# Side-chain edits to a minibinder against a Eubacteriales ABC transporter

A lysine on one of the target's strands, flanked by a phenylalanine and a histidine, is the landmark of this site. The target is an ABC transporter from Eubacteriales, possibly a single domain of it, and the binder is a 93-residue minibinder. All structures, and all judgments of whether an edit helps, harms or preserves binding, are computed rather than measured.

Target: MLGKPRFKREDLVTFNFNIEGEIQKIDGVIYIVDAYGTFEQNEEPSYDIEAVYRGEVTLFKHVRESEVSERGM

Starting binder: QLNAFLLFKVVIYGKDGKERRDTLREASYDFLSYLDNDEEYEDDKKLKKLIKKYREKLKSVPDDDDDKVTATMLDMAAEYPELADYIYAILNQ

Predicted complex (target, then binder):
């Protein structure tokens, strides 16, 4: 385990996400917790986060734990 | 609840912020991760071992090798038949 994940499935969060070179701050819901590493990195826990983005239900994949906070934080 | 597992039409990856479709490998890995998070199965030691085993196996499968992803996940279905229908659904998306 890469560390104890701070969040669990269905938690309401705010996360930073780089979209085409711009950091966006997005509100979403934790969909998947990965405490063991992704195909992209194995340094910290990561999350797949469900959010509405540009009018579409979207899955934001492989968001590092360091980029996620409790909603409203 | 595995019934709440969704296949998303819009997926965005953190590494470059570009919209992509999930690969079969990523969808299979997501299923295993979703299953690992599920309270219904948290006390199933056999399943927890299999989730770890097959997540590791998927990491060694090339992202575009759908046949090898399929074979890998069918091996898991054979080792844990209770989940076979869910695995078939992921593979037949």
């Amino acid at each position: 385990m890469l560390g104890k994940p701070r969040f669990k499935r269905e938690d309401l969060v705010t996360f930073n996400f780089n979209i085409e070179g711009e950091i966006q701050k997005i509100d979403g819901v934790i969909y998947i917790v990965d405490a063991y590493g992704t195909f992209e990195q194995n340094e910290e826990p990561s999350y797949d986060i469900e959010a509405v983005y540009r009018g579409e239900v979207t899955l934001f994949k492989h968001v590092r734990e360091s980029e996620v906070s409790e909603r409203g934080m | 609840q595995l019934n709440a597992f969704l296949l998303f039409k819009v997926v965005i990856y953190g590494k470059d912020g570009k919209e992509r479709r999930d690969t079969l490998r990523e969808a299979s890995y997501d299923f295993l991760s979703y299953l690992d998070n599920d309270e219904e199965y948290e006390d199933d030691k056999k399943l927890k071992k299999l989730i770890k085993k097959y997540r590791e196996k998927l990491k060694s499968v090339p992202d575009d090798d759908d046949d090898k992803v399929t074979a890998t996940m069918l091996d898991m279905a054979a080792e844990y038949p209770e989940l076979a229908d869910y695995i078939y659904a992921i593979l037949n998306q």

Each mutant is made from, and compared with, the best design so far, called the incumbent. Edited residues belong to the binder, and the partners they touch belong to the target.

## Asp30 to Pro, Tyr34 to Asn, Lys59 to Arg

In the binder's first helix, Asp30 salt-bridges the target's Lys61, while Tyr34 meets Arg9, Tyr31 and Ile32. Lys59, in the second helix, touches Phe39. In silico, the mutant looks like a large downgrade. No reliable pose emerges; proline may disrupt the helix, but the edits cannot be separated.

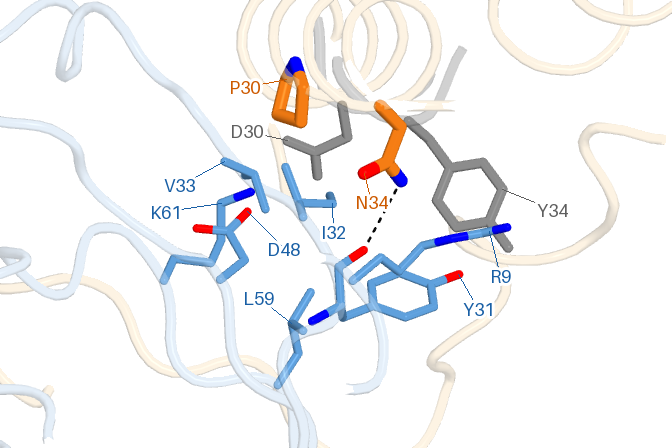
Tyr34 to Asn and Asp30 to Pro near Arg9 and Lys61, with old side chains gray, new ones orange and target residues blue. Each close-up shows one of several predicted models, with close polar atoms joined by dashes; the discussion ignores those that don't recur across predictions.

## Ile12 to Ala, Glu26 to Gln

Loop residue Ile12 rests against Phe17, Tyr53, Thr58 and Phe60, its backbone paired with Leu59 and Lys61. Glu26 salt-bridges Lys61. The model suggests lower affinity. Ala12 touches only Lys61 and Gln26 loses the bridge, so both hydrophobic and charge complementarity probably suffer.

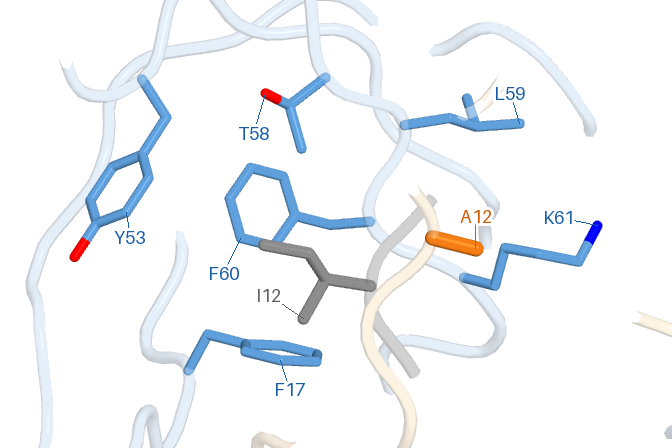
Ile12 to Ala beside Phe17, Tyr53 and Phe60.

## Ile12 to Leu, Arg25 to His, Asp30 to Asn

Ile12 covers the aromatic patch, Arg25 leans on Phe39, and Asp30 pairs with Lys61. Following these edits, the target is expected to be bound far worse. The pose is uncertain, leaving no contacts to explain the drop.

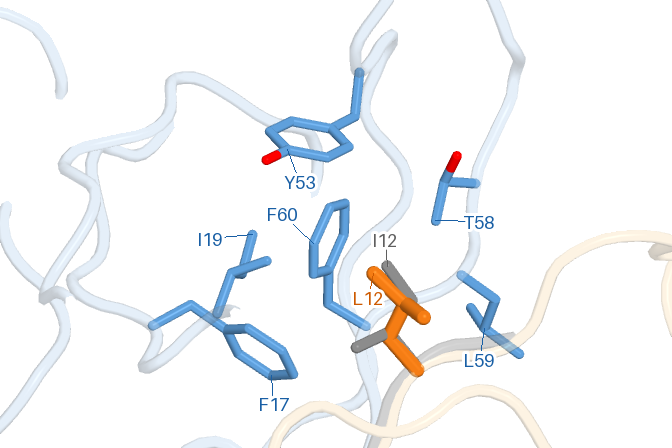
Ile12 to Leu among Phe17, Thr58 and Phe60.

## Phe5 to Trp, Glu26 to Trp, Tyr34 to Gln

Phe5 and Tyr34 both contact the target's Tyr31, and Glu26 engages Lys61 and His62. Predicted binding is diminished. Trp5 and Gln34 only graze Tyr31. Trp26 spreads over Thr38, Phe39, Glu40 and His62, but this bulk apparently cannot offset the lost packing and salt bridge.

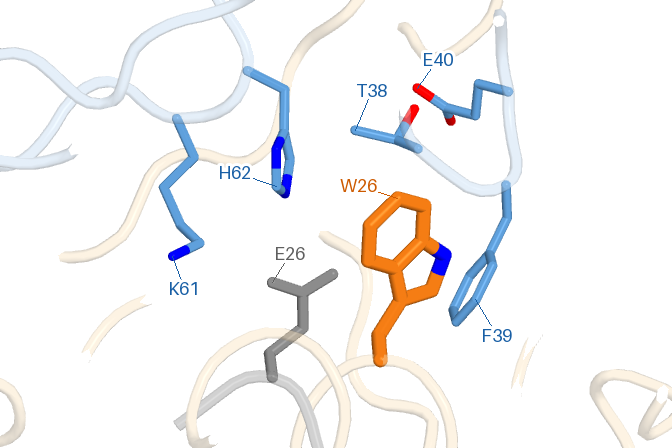
Glu26 to Trp beside Phe39, Lys61 and His62.

## Tyr13 to Trp, Gly17 to Arg

Tyr13 lies against Lys61 and His62, while Gly17 skims the target from Phe17 to Glu20. Checked in silico, the pair looks like a downgrade. The loop slides, so Trp13 takes over Ile12's backbone pairing and reaches Phe17, Ile19 and Phe60. Arg17 also gains contacts, leaving the decline unexplained.

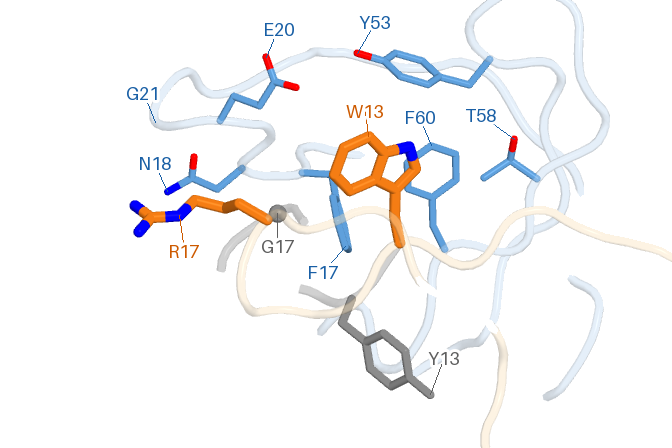
Tyr13 to Trp and Gly17 to Arg near Phe17, Glu20 and Phe60, with the old binder laid onto the new pose.

## Asp16 to His, Glu19 to Asn, Asn37 to Gln

Asp16 brushes Asn18, Glu19 has no stable partner, and Asn37 hydrogen-bonds to the backbone of Val33. The model puts affinity lower than before. With no trustworthy pose, the cause remains open.

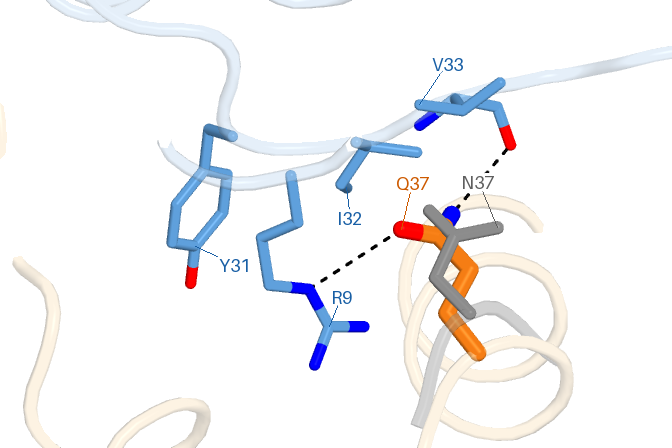
Asn37 to Gln near Arg9 and Val33.

## Phe8 to Arg, Lys15 to Gln, Tyr29 to Phe

Phe8 touches Tyr31, Glu50 and the Val57 to Leu59 stretch. Lys15 meets Glu40, and Tyr29 contacts Phe39 and the Gly37 backbone. The target is predicted to be bound better, and this mutant becomes the incumbent.

Arg8 salt-bridges Glu50, Gln15 hydrogen-bonds to the backbones of Lys61 and His62, and Phe29 stays on Phe39. The loop also changes register: the binder's Val11 now pairs with Val57 and Leu59, and its Tyr13 occupies the aromatic patch. The new polar contacts plausibly stabilize this arrangement, though no single edit can be credited.

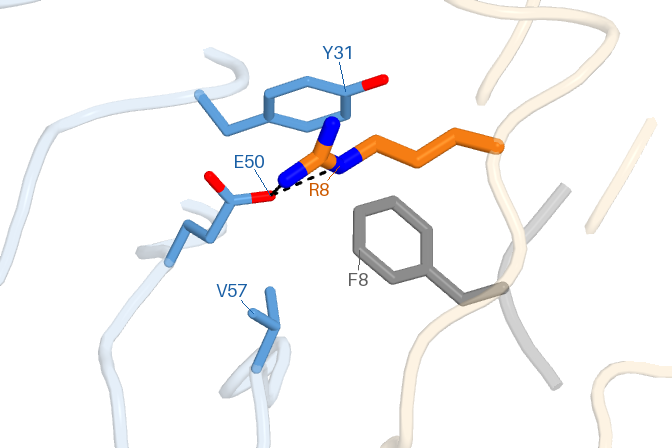
Phe8 to Arg beside Tyr31 and Glu50, with the old binder laid onto the new pose.

## Leu6 to Lys, Val11 to Pro

Leu6 has no steady partner, while Val11 touches Glu56 and Thr58 beside its backbone pairing. Computed binding is enhanced, and both edits are carried forward. Lys6 merely grazes Tyr31. Pro11, lacking an amide hydrogen, loses the bond to Val57 but keeps that to Leu59. Its ring may hold the loop in its bound shape.

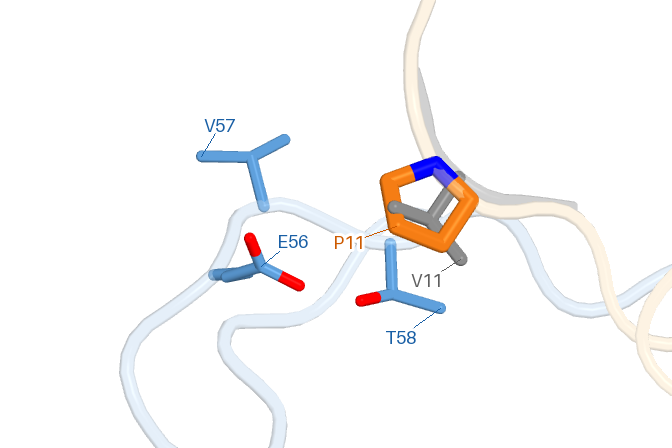
Val11 to Pro beside Glu56, Val57 and Thr58.

## Gln15 to Met, Arg55 to Lys

Gln15 bonds to the Lys61 and His62 backbones, and Arg55 engages the target's Asp34 and Gly37. In silico, this is a severe downgrade. Lys55 keeps the Asp34 bridge but releases Gly37. Met15 touches Phe17, Glu40 and His62, yet cannot replace glutamine's amide bonds, a likely cost.

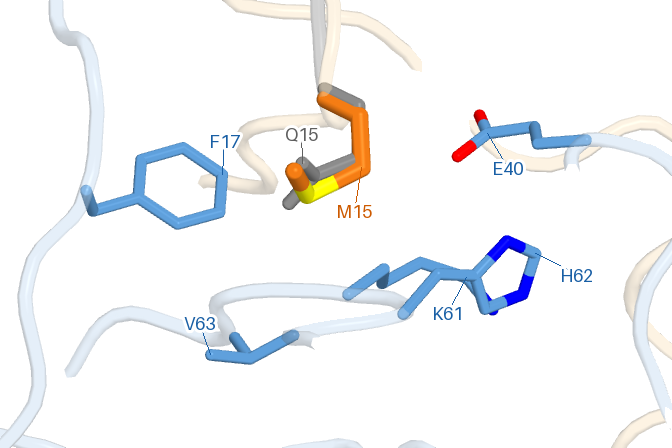
Gln15 to Met near Phe17, Lys61 and His62.

## Gln15 to Ala, Tyr34 to Phe, Asn37 to Gly

These side chains hydrogen-bond, respectively, to the backbone at Lys61 and His62, to Arg9, and to the Val33 backbone. The model suggests far lower affinity. All those side-chain bonds disappear. Phe34 retains its packing, which suggests that shape alone is insufficient across these positions.

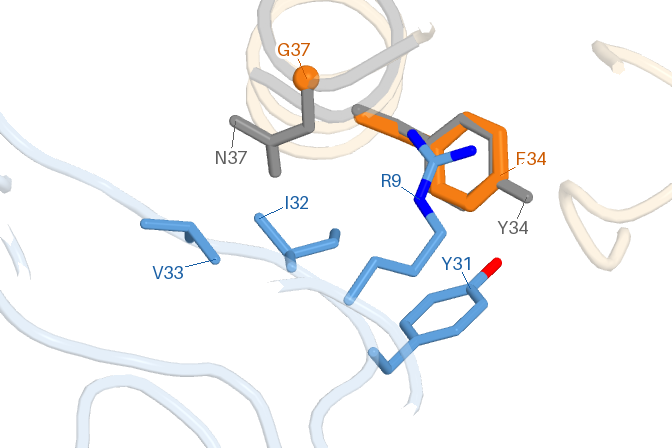
Tyr34 to Phe and Asn37 to Gly near Arg9, Tyr31 and Val33.

## Tyr13 to Ile, Gly17 to Ile, Asn37 to Val

Tyr13 covers Phe17, Ile19, Thr58 and Phe60, Gly17 pairs with Glu20's backbone, and Asn37 bonds to Val33. The target is expected to be bound much worse. Ile13 reaches only Phe17 and Phe60 and loses its backbone pairing, Ile17 disengages, and Val37 merely packs. The binder's Gln15 also lets go, suggesting that the loop's contacts depend on one another.

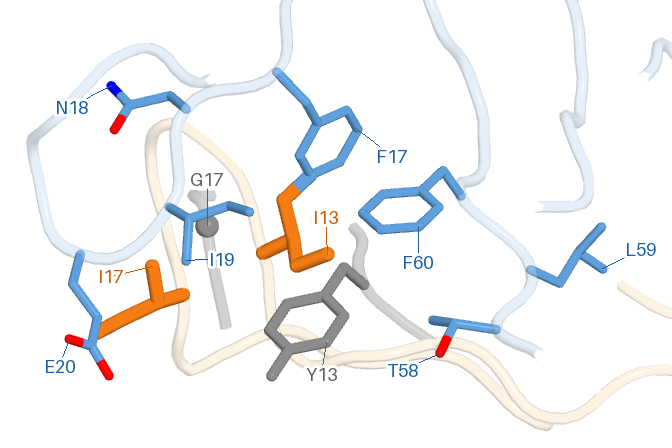
Tyr13 to Ile and Gly17 to Ile near Phe17, Glu20 and Phe60.

## Gln15 to Lys, Tyr34 to Phe

Gln15 holds the backbone at Lys61 and His62, and Tyr34 hydrogen-bonds to Arg9. Predicted binding is sharply diminished. Neither replacement keeps these bonds, and Lys15 sits near the target's Arg64, where like charges probably repel.

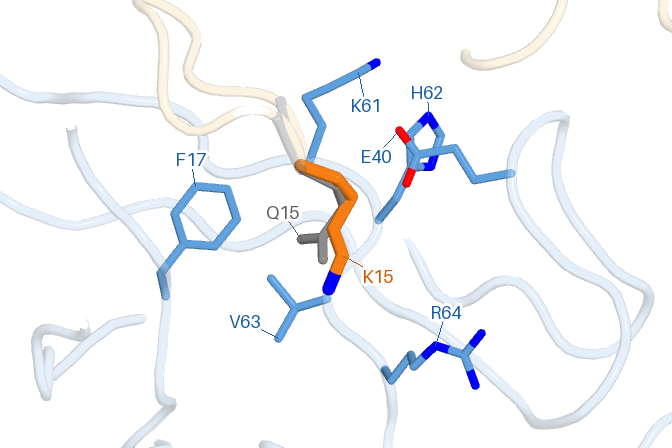
Gln15 to Lys near His62 and Arg64.

## Val10 to Gly, Leu32 to Ile, Lys59 to Arg

Val10 touches Val57, Leu32 makes no lasting contact, and Lys59 engages Phe39 and the Gly37 backbone. Checked in silico, the mutant looks like an upgrade and becomes the incumbent.

Arg59 keeps lysine's contacts, Gly10 hardly reaches Val57, and the binder's Ile32 remains uninvolved. Elsewhere, its Lys6 gains a salt bridge to Glu50 and a backbone bond to Tyr31, while its Arg55 releases Asp34. Glycine may let the loop settle differently, but the contacts do not single out a cause.

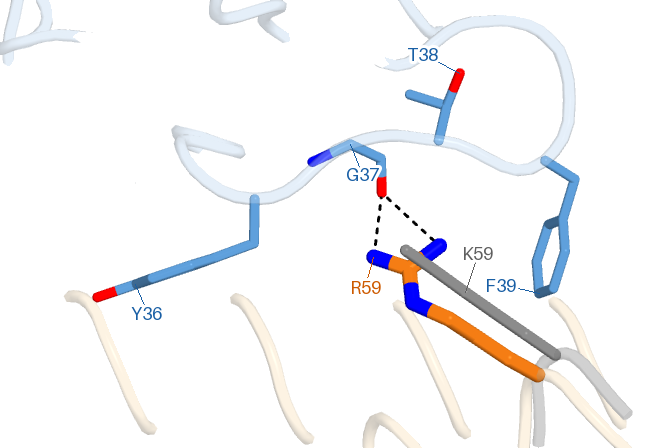
Lys59 to Arg beside Gly37 and Phe39.

## Arg8 to Pro, Glu26 to Gly, Arg59 to Lys

Arg8 bridges Glu50, Glu26 engages Lys61 and His62, and Arg59 bonds to Gly37. The model leaves affinity far lower than before. All these polar contacts vanish, as does the bridge from the binder's Lys6. Lost charge pairing probably matters, and glycine may also weaken the first helix.

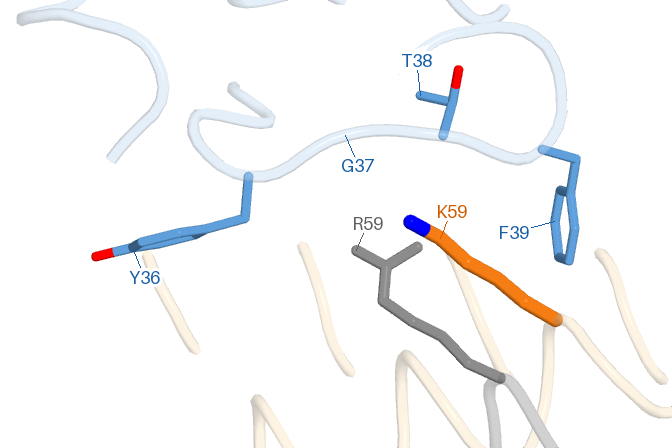
Arg59 to Lys beside Gly37, Thr38 and Phe39.

## Arg20 to Gly, Ser33 to Phe

Arg20 lightly touches Glu40, Lys61 and His62, and Ser33 grazes the target's Ile32. Following these edits, the target is predicted to be bound worse. Gly20 detaches, while Phe33 contacts Ile32, Asp34, Tyr36 and Thr38. The ring may nudge the binder aside, since its Lys6 and Gln15 both lose bonds.

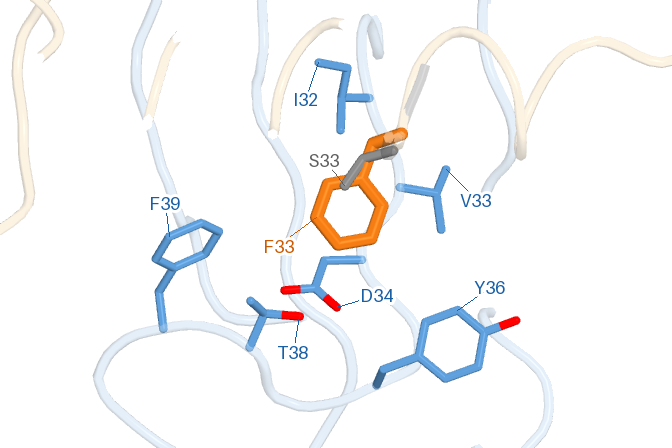
Ser33 to Phe among Ile32, Asp34 and Tyr36.

## Ala4 to Gly, Ile12 to Val, Met76 to Phe

Ala4 brushes Tyr31, Ile12 now rests on Lys61, and Met76, in the third helix, has no steady partner. Computed binding is diminished. The edited positions keep the same contacts, and although the binder's Arg59 leaves Phe39, the reason is unclear.

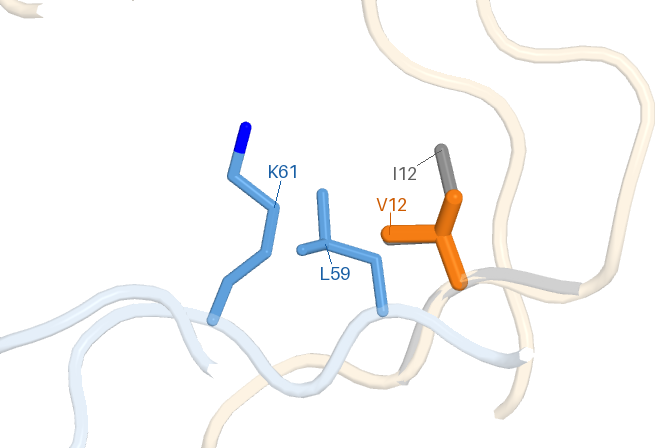
Ile12 to Val beside Leu59 and Lys61.

## Gln1 to His, Ala89 to Glu

Gln1 grazes Arg9, and Ala89, in the fourth helix, makes no stable contact. In silico, the pair looks neutral, and the incumbent stays. Neither new residue engages the target, as fits peripheral positions.

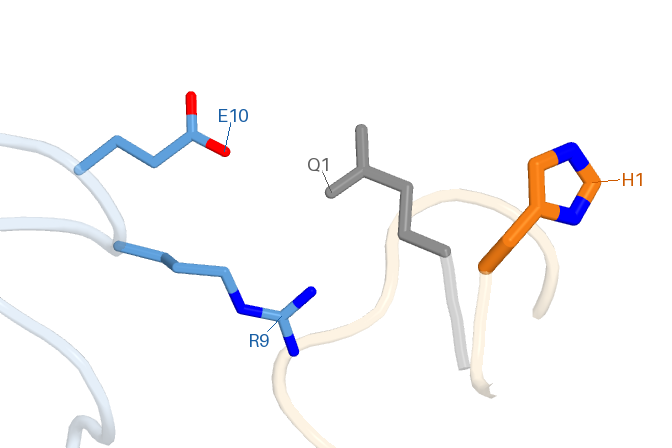
Gln1 to His near Arg9 and Glu10.

## Arg8 to Lys, Tyr34 to Asp

Arg8 bridges Glu50, while Tyr34 bonds to Arg9 and covers Tyr31 and Ile32. The model suggests much lower affinity. Asp34 of the binder gains a salt bridge to Arg9 but surrenders the ring's packing, and both its Lys8 and Lys6 miss Glu50. Matching charges alone seems insufficient without the right reach and shape.

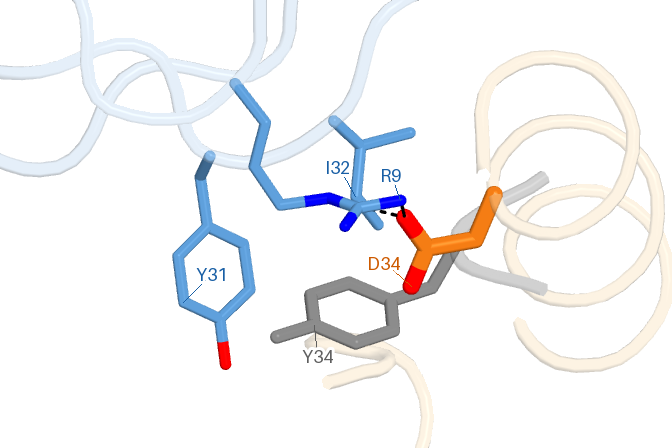
Tyr34 to Asp beside Arg9, Tyr31 and Ile32.

## What the target wants from a binder

The best design is the incumbent left by Val10 to Gly, Leu32 to Ile and Lys59 to Arg. It also carries Lys6, Arg8, Pro11, Gln15 and Phe29. Its predicted binding is far better than the starting design's, and its modelled interface is confident.

Final binder: QLNAFKLRKGPIYGQDGKERRDTLREASFDFISYLDNDEEYEDDKKLKKLIKKYREKLRSVPDDDDDKVTATMLDMAAEYPELADYIYAILNQ

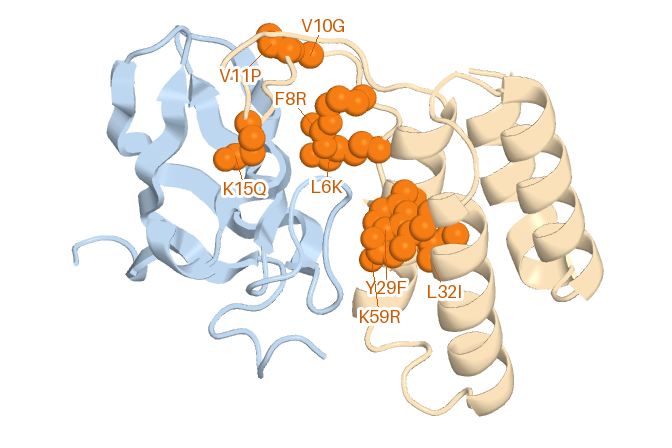
The final complex, with the target pale blue, the binder pale orange and side chains that differ from the start as orange spheres.

The predictions favor a binder loop whose backbone pairs with the target's Leu59 and Lys61. That loop does best with Lys6 and Arg8 facing Glu50, Pro11 against Thr58, Tyr13 over the Phe17 and Phe60 patch, and Gln15 offering an amide to the backbone at Lys61 and His62.

They also favor acidic binder residues at 22, 26 and 30 around the target's Lys61, with the binder's Arg25, Phe29 and Arg59 against Phe39. Binder position 34 suits tyrosine, which combines packing with a hydrogen bond to Arg9, and position 37 suits asparagine, which bonds to Val33.

Because every mutant combines edits, these preferences remain inferences. The predictions discourage proline within the first helix, removing the acids near Lys61, replacing Gln15, and trading polar anchors for hydrophobic bulk.